# Fitting a minibinder to an archaeal DUF1805 domain

A binder for this site has to cover a spread of oily side chains while accommodating the lysines, polar groups and exposed backbone around them. The target is an archaeal DUF1805 domain-containing protein, and the binder is a helical miniprotein of 65 residues.

Target sequence: MIQIENLSVEGEIYTGIKIDTKPAPIVLITGKKGFLMCGYLNMEAADKTGASAVSISGVNTFDDLLNKDVVKISAKARESGVKEGMKGREALRFL

Starting binder: GPADEPDGRIILDNLVEFLGTRDLRPLDRRRSAVLEAIASGSPVSRDNLDDLLEAADAIKAYFSQ

Backbone model:
Amino acid sequence: MIQIENLSVEGEIYTGIKIDTKPAPIVLITGKKGFLMCGYLNMEAADKTGASAVSISGVNTFDDLLNKDVVKISAKARESGVKEGMKGREALRFL
Amino acid sequence: GPADEPDGRIILDNLVEFLGTRDLRPLDRRRSAVLEAIASGSPVSRDNLDDLLEAADAIKAYFSQ
Repeated sequence: MIQIENLSVEGEIYTGIKIDTKPAPIVLITGKKGFLMCGYLNMEAADKTGASAVSISGVNTFDDLLNKDVVKISAKARESGVKEGMKGREALRFL
Repeated sequence: GPADEPDGRIILDNLVEFLGTRDLRPLDRRRSAVLEAIASGSPVSRDNLDDLLEAADAIKAYFSQ
């Protein structure tokens, strides 16, 4: 099953996507040109395409993505100002 | 998980390419890759296949408006 929904984060609207895979779901939140995603994100693939992307580990819900720390950052996202230790909601402003 | 099987990895990488470029064409490639793997007898993630294919179709429809 897939959920696609609008999420309001600090006054801006984002798209949340959750795919009910096993053993854990794929969850992500997409911004204007970038996205934040669970640990299934292949950061090498993201860098190859020039994506502005971050990954956050140990997540099952959109709230988990917003409230936990960024652990991997694509080259493009780092150029935009994203740093390790930001919460996902903080990183979204740069994506 | 979905990234550990060849079919899941292909679909996930095509999703990442779409999210990074906003080009919908990568999402079209997933069905052909899965069908080819099944025909060749390669491992296919039965636990996740239907969800990943449904997701690719739904994402394409959502962003194609």

The binder's first helix lies against target I26, L28, F35 and L41, and its third against target I2, I17 and I19. Each mutant is compared with the reference, the best design so far, and every swap is in the binder. All structures and effects here are model predictions, untested by experiment.

## L12V and R22W

Binder L12, in the first helix, rests on target I26. Loop residue R22 hydrogen-bonds to target T30 and the G31 backbone. The predicted result of swapping both is a large loss of binding.

No reliable pose emerges. A shorter valine or a bulky tryptophan could each spoil the fit, and the pair cannot be separated here.

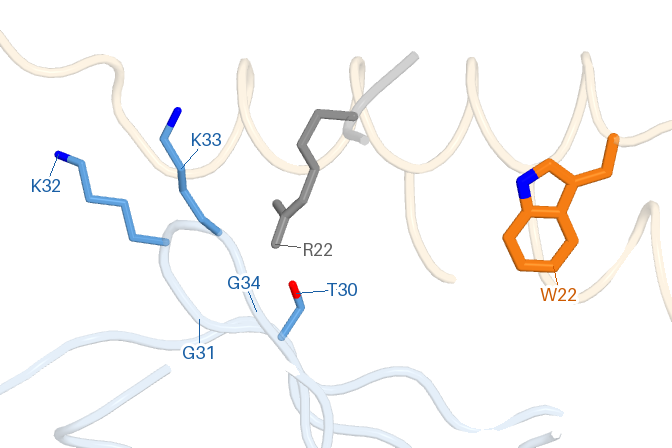
R22W is overlaid on the reference pose near target T30, G31 and K32, with the old side chain gray, the new one orange and target residues blue. Dashes in these pictures mark polar contacts in a single prediction; the text counts only contacts that most of the models share.

## E17T and G20I

In the first helix, E17 lies against target T49, while G20 grazes target K33, F35 and A51. The computed call is weaker binding.

Isoleucine reaches target F35, T49 and A51, but threonine nearly loses T49. Binder V16 trades target A45 and A46 for F35, suggesting that the added bulk shifts the helix.

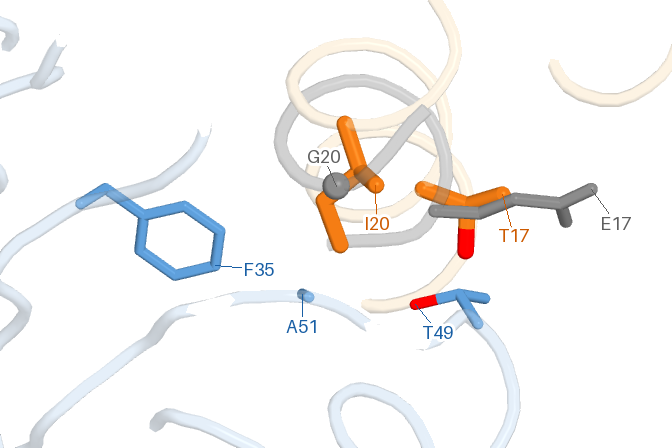
G20I and E17T are shown with target F35, T49 and A51.

## L19F and R22Y

Binder L19, in the first helix, nestles against target L28 and F35, and R22 bonds to target T30 and G31. With these swaps, the binder is predicted to bind far less avidly.

Its placement is uncertain. Two aromatic rings may be too much for this end of the helix.

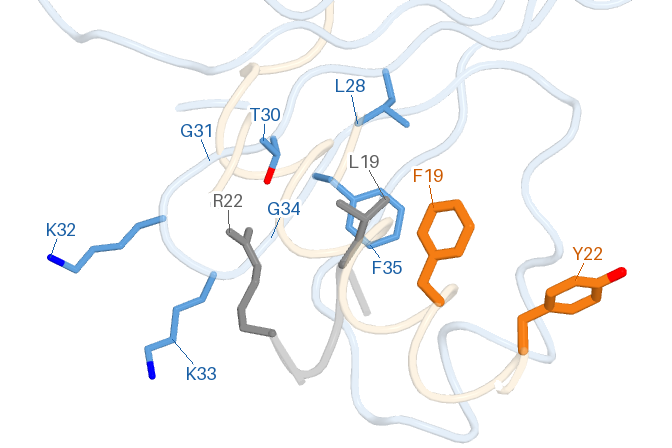
R22Y and L19F are overlaid on the reference pose near target L28, T30, G31 and F35.

## E5D

Binder E5 sits in the opening loop without lasting target contact. Following E5D, modelled binding is much stronger, and this mutant becomes the reference.

Aspartate makes no steady contact either. Elsewhere, binder L12 gains target L41 and binder L52 gains target I19, while binder E17 leaves target T49. The shorter side chain may settle the loop, though the contacts do not establish a cause.

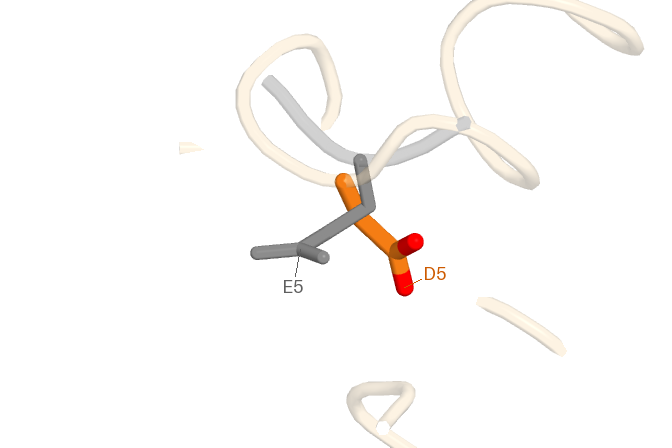
E5D is shown with no target residue close enough to draw.

## G1N and P26F

Binder G1 brushes target K22, P23 and Y40, while P26, in the second helix, has no stable partner. The prediction is a gain over the reference, so both swaps stay.

Asparagine lies against target Y40, and phenylalanine finds no partner. Binder E17 regains target T49 and forms a salt bridge with target K48, although binder P2 loses target I26 and Y40. Either swap could be responsible.

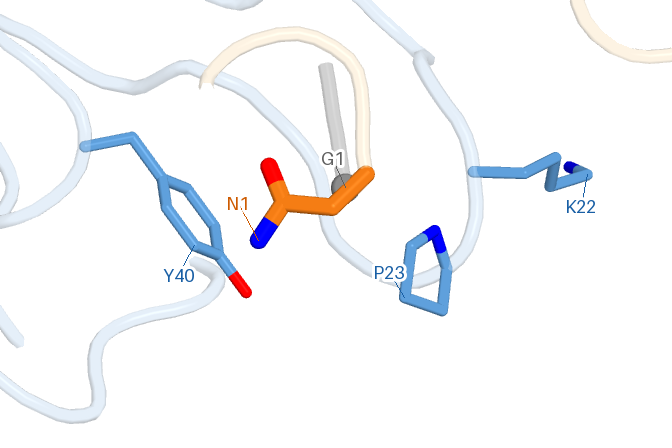
G1N is shown with target K22, P23 and Y40.

## N14Y, R29K and D47E

Binder N14 and D47, in the first and third helices, touch nothing consistently. R29, in the second, sits near the like charge of target K48. The modelled verdict is better binding, and all three swaps carry forward.

Y14 and K29 have no steady contacts, and E47 just reaches target K22. Binder N1 gains a hydrogen bond to the target A24 backbone, and binder D13 bonds to target N42. Reduced repulsion may contribute, but no swap is isolated.

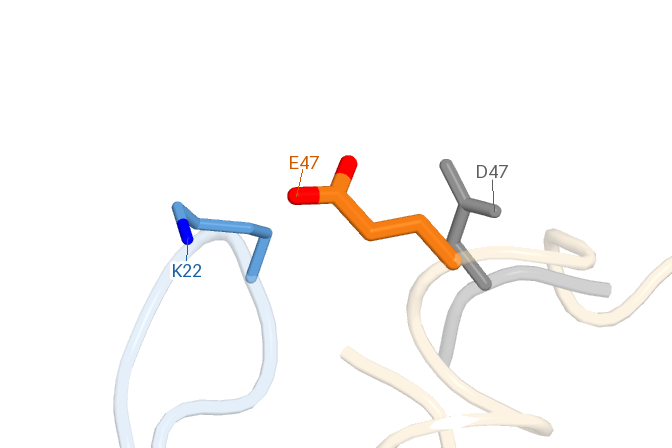
D47E is shown beside target K22.

## P2I

Binder P2, in the opening loop, rests on target T21. With P2I, the binder is expected to bind about as before, and proline stays.

Isoleucine adds target I26 and Y40, but binder N1 loses its hold on target A24 and Y40. The gains and losses appear to cancel.

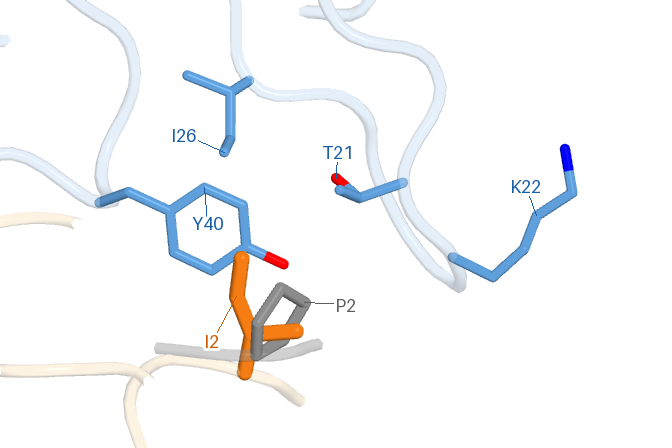
P2I is shown with target T21, I26 and Y40.

## A55I

Binder A55, in the third helix, faces target I2 and I19. Following A55I, predicted binding is much weaker.

Isoleucine touches the same pair, but binder D51, L52 and I59 lose their contacts with target M1, T21 and I2, respectively. The branched side chain probably props the helix away from a surface that alanine already fits.

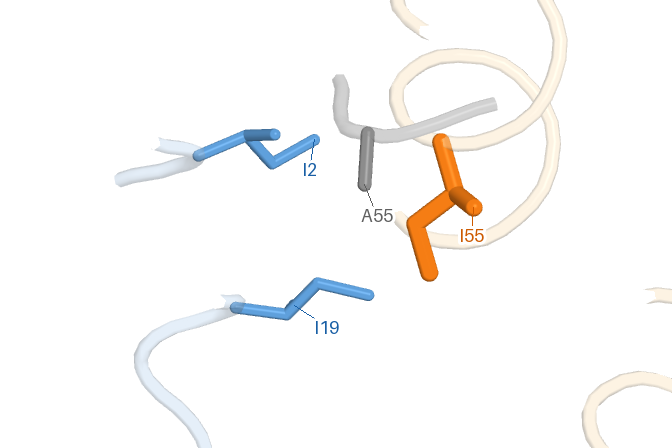
A55I is shown against target I2 and I19.

## E47T

Binder E47 makes only glancing contact with target K22. For this mutant, the computed result is a large loss.

Threonine has no steady partner, and binder N1 trades its hydrogen bond to target A24 for one to target Y40. Losing a negative charge near lysine may matter, as may threonine's poorer fit in helices.

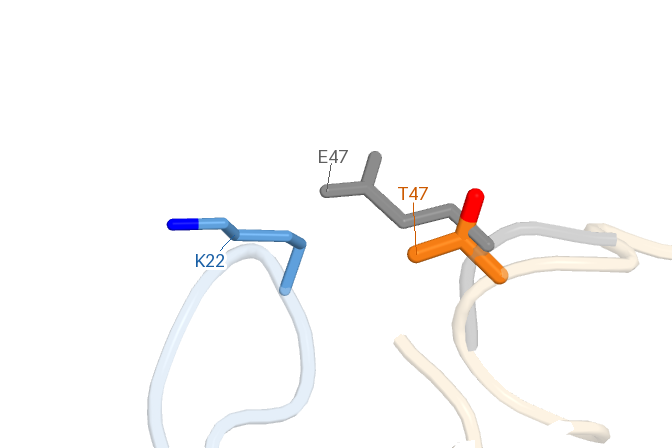
E47T is shown near target K22.

## V16D and L19Y

Binder V16, in the first helix, sits among target F35, L41, A45 and A46, while L19 touches target L28, T30 and F35. The predicted call is far worse binding.

Aspartate keeps target L41 and bonds to the target N42 backbone, but loses the other partners. Tyrosine trades target T30 for I17. Placing a charge in an oily patch is a likely cost, though tyrosine may share the blame.

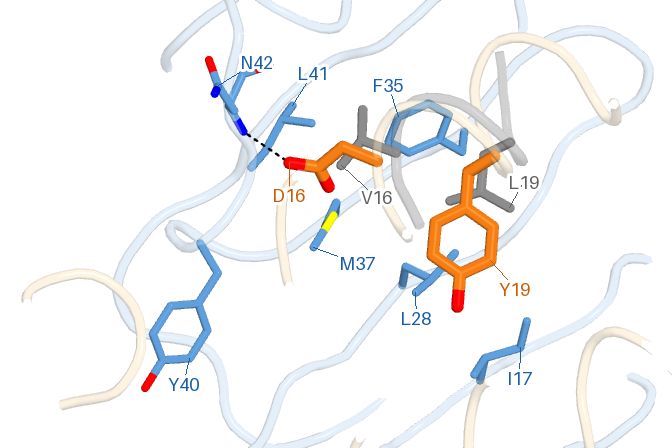
V16D and L19Y are shown with target I17, L28, F35, L41 and N42.

## A3S and R25S

Binder A3, in the opening loop, leans on target Y40, and R25, in the second helix, has no regular partner. With this pair, the model expects much less avid binding.

S3 keeps target Y40, and S25 remains unengaged. Binder N1, L12 and V16 lose target A24, L41 and F35, respectively. Nothing at the swapped positions explains this.

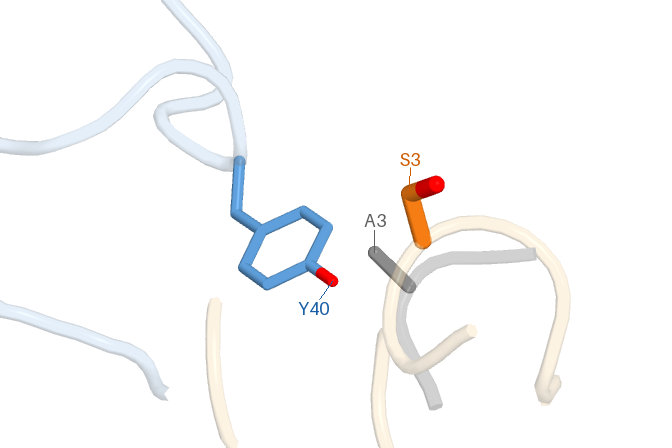
A3S is shown beside target Y40.

## A3S and R30M

Binder A3 again starts against target Y40, while R30, in the second helix, skims target I19. Following these swaps, predicted binding is stronger, making this the new reference.

Serine keeps target Y40, methionine makes no steady contact, and binder Y62 and F63 each lose an interaction. The contacts do not explain the gain. Since A3S appears in both a loss and a gain, its companion swaps probably account for the difference.

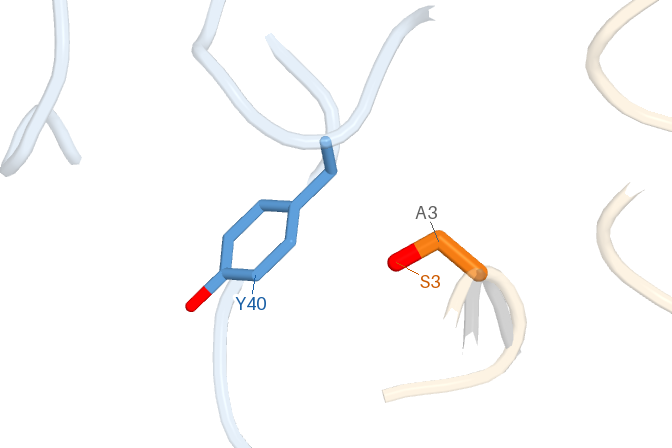
A3S is shown with target Y40.

## D51S and E54Q

In the third helix, D51 hydrogen-bonds to the target M1 backbone and E54 lies on target I2. The modelled result is parity with the reference, so neither swap is kept.

Serine makes only faint contacts, but glutamine takes over the bond to target M1 while keeping target I2. That handover may explain the even result.

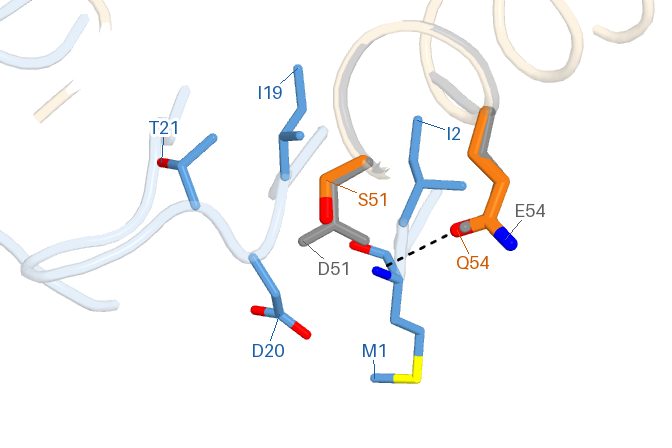
D51S and E54Q are shown with target M1, I2, I19 and D20.

## L12V and L19Y

Binder L12 spans target I26 and L41, and L19 meets target L28, T30 and F35. The computed verdict is much weaker binding.

Valine no longer reaches target I26. Tyrosine adds target I17, while binder L52 loses target I19. Too little side chain at one position and too much at the other is a plausible reading.

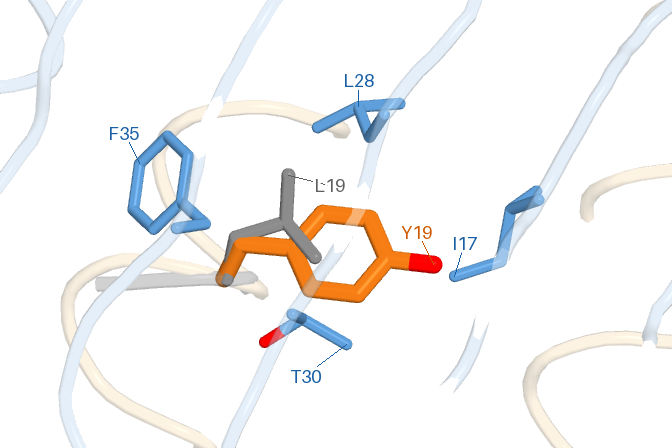
L19Y is shown with target I17, L28, T30 and F35.

## N1R and L15P

Binder N1 bonds to the target A24 backbone and rests on target Y40. L15, in the first helix, lightly touches target I19 and L28. With these swaps, predicted binding is far less avid.

The model finds no dependable pose. Proline lacks the backbone NH that a helix needs and is the likelier culprit, though arginine near target K22 could also hurt.

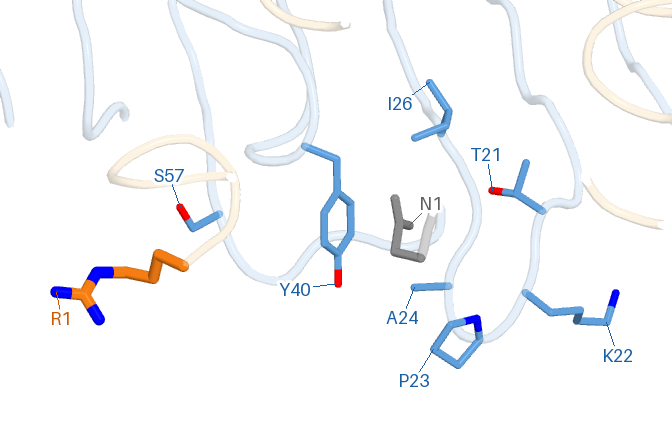
N1R is overlaid on the reference pose near target K22, P23, A24 and Y40.

## S3N and L19Y

Binder S3 touches target Y40, and L19 sits on target L28, T30 and F35. Following both swaps, the binder is predicted to bind more weakly.

Asparagine adds a bond to the target Y40 backbone and tyrosine again reaches target I17, but binder N1 loses target A24. Every mutant with a ring at binder position 19 fares worse, which suggests crowding, although none tests the ring alone.

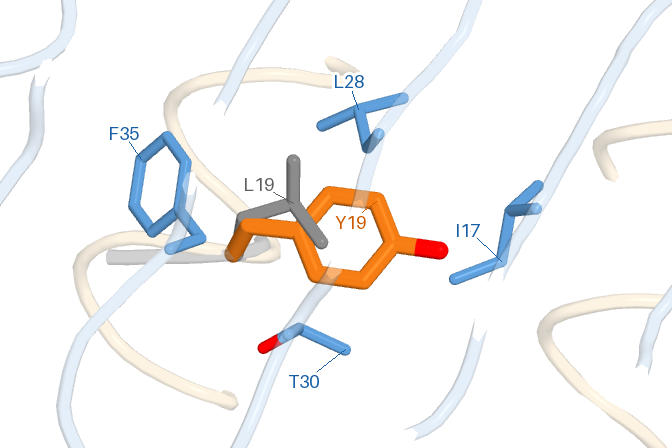
L19Y is shown among target I17, L28, T30 and F35.

## R22A

Binder R22 hydrogen-bonds to target T30 and the G31 backbone. The predicted result of R22A is parity, and the reference stands.

Alanine loses both bonds, so they seem to contribute little, perhaps because water serves as well. The earlier losses with rings here therefore more likely reflect bulk or the accompanying swaps.

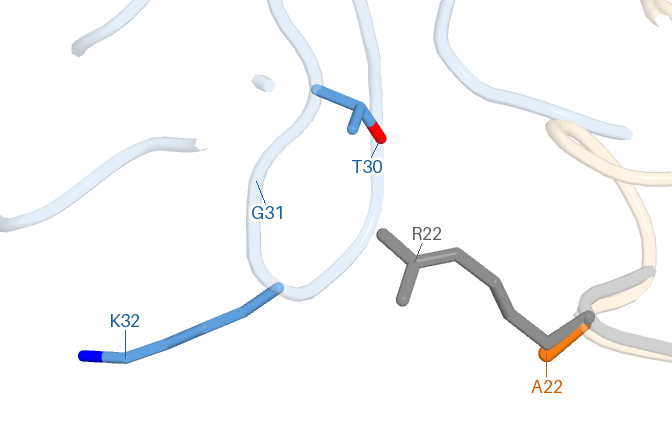
R22A is shown with target T30, G31 and K32.

## The resulting design

The best design carries G1N, A3S, E5D, N14Y, P26F, R29K, R30M and D47E. It has a confidently modelled interface and is predicted to bind far better than the starting binder.

Final binder: NPSDDPDGRIILDYLVEFLGTRDLRFLDKMRSAVLEAIASGSPVSRENLDDLLEAADAIKAYFSQ

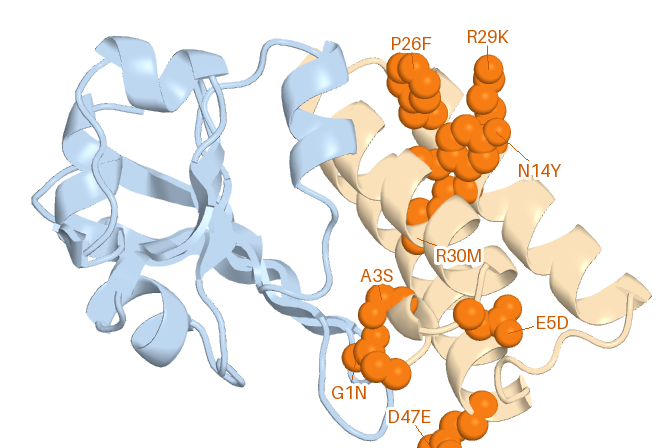
The final complex shows the target in pale blue and the binder in pale orange, with changed side chains as orange spheres.

## What this target wants

The predictions favor moderately sized aliphatic side chains on the first helix: binder L12 on target I26 and L41, V16 among target F35, L41, A45 and A46, and L19 on target L28 and F35. On the third helix, they favor a small A55 against target I2 and I19. Binder L52, A58, I59, Y62 and F63 extend that surface but are never varied.

At the rim, the favored design pairs binder N1 with target A24 and Y40, D13 with target N42, and E17 with target K48, and keeps an acidic residue at binder position 47 near target K22. Binder position 22 tolerates alanine, and positions 51 and 54 tolerate a neutral polar pair. Aspartate at binder position 5 is favored without any steady target contact.

The clearest things to avoid are isoleucine at binder position 55 and threonine at 47. Paired swaps also argue against valine at 12, proline at 15, a charge at 16 and rings at 19 or 22. In these predictions, an added contact is seldom worth disturbing the existing fit.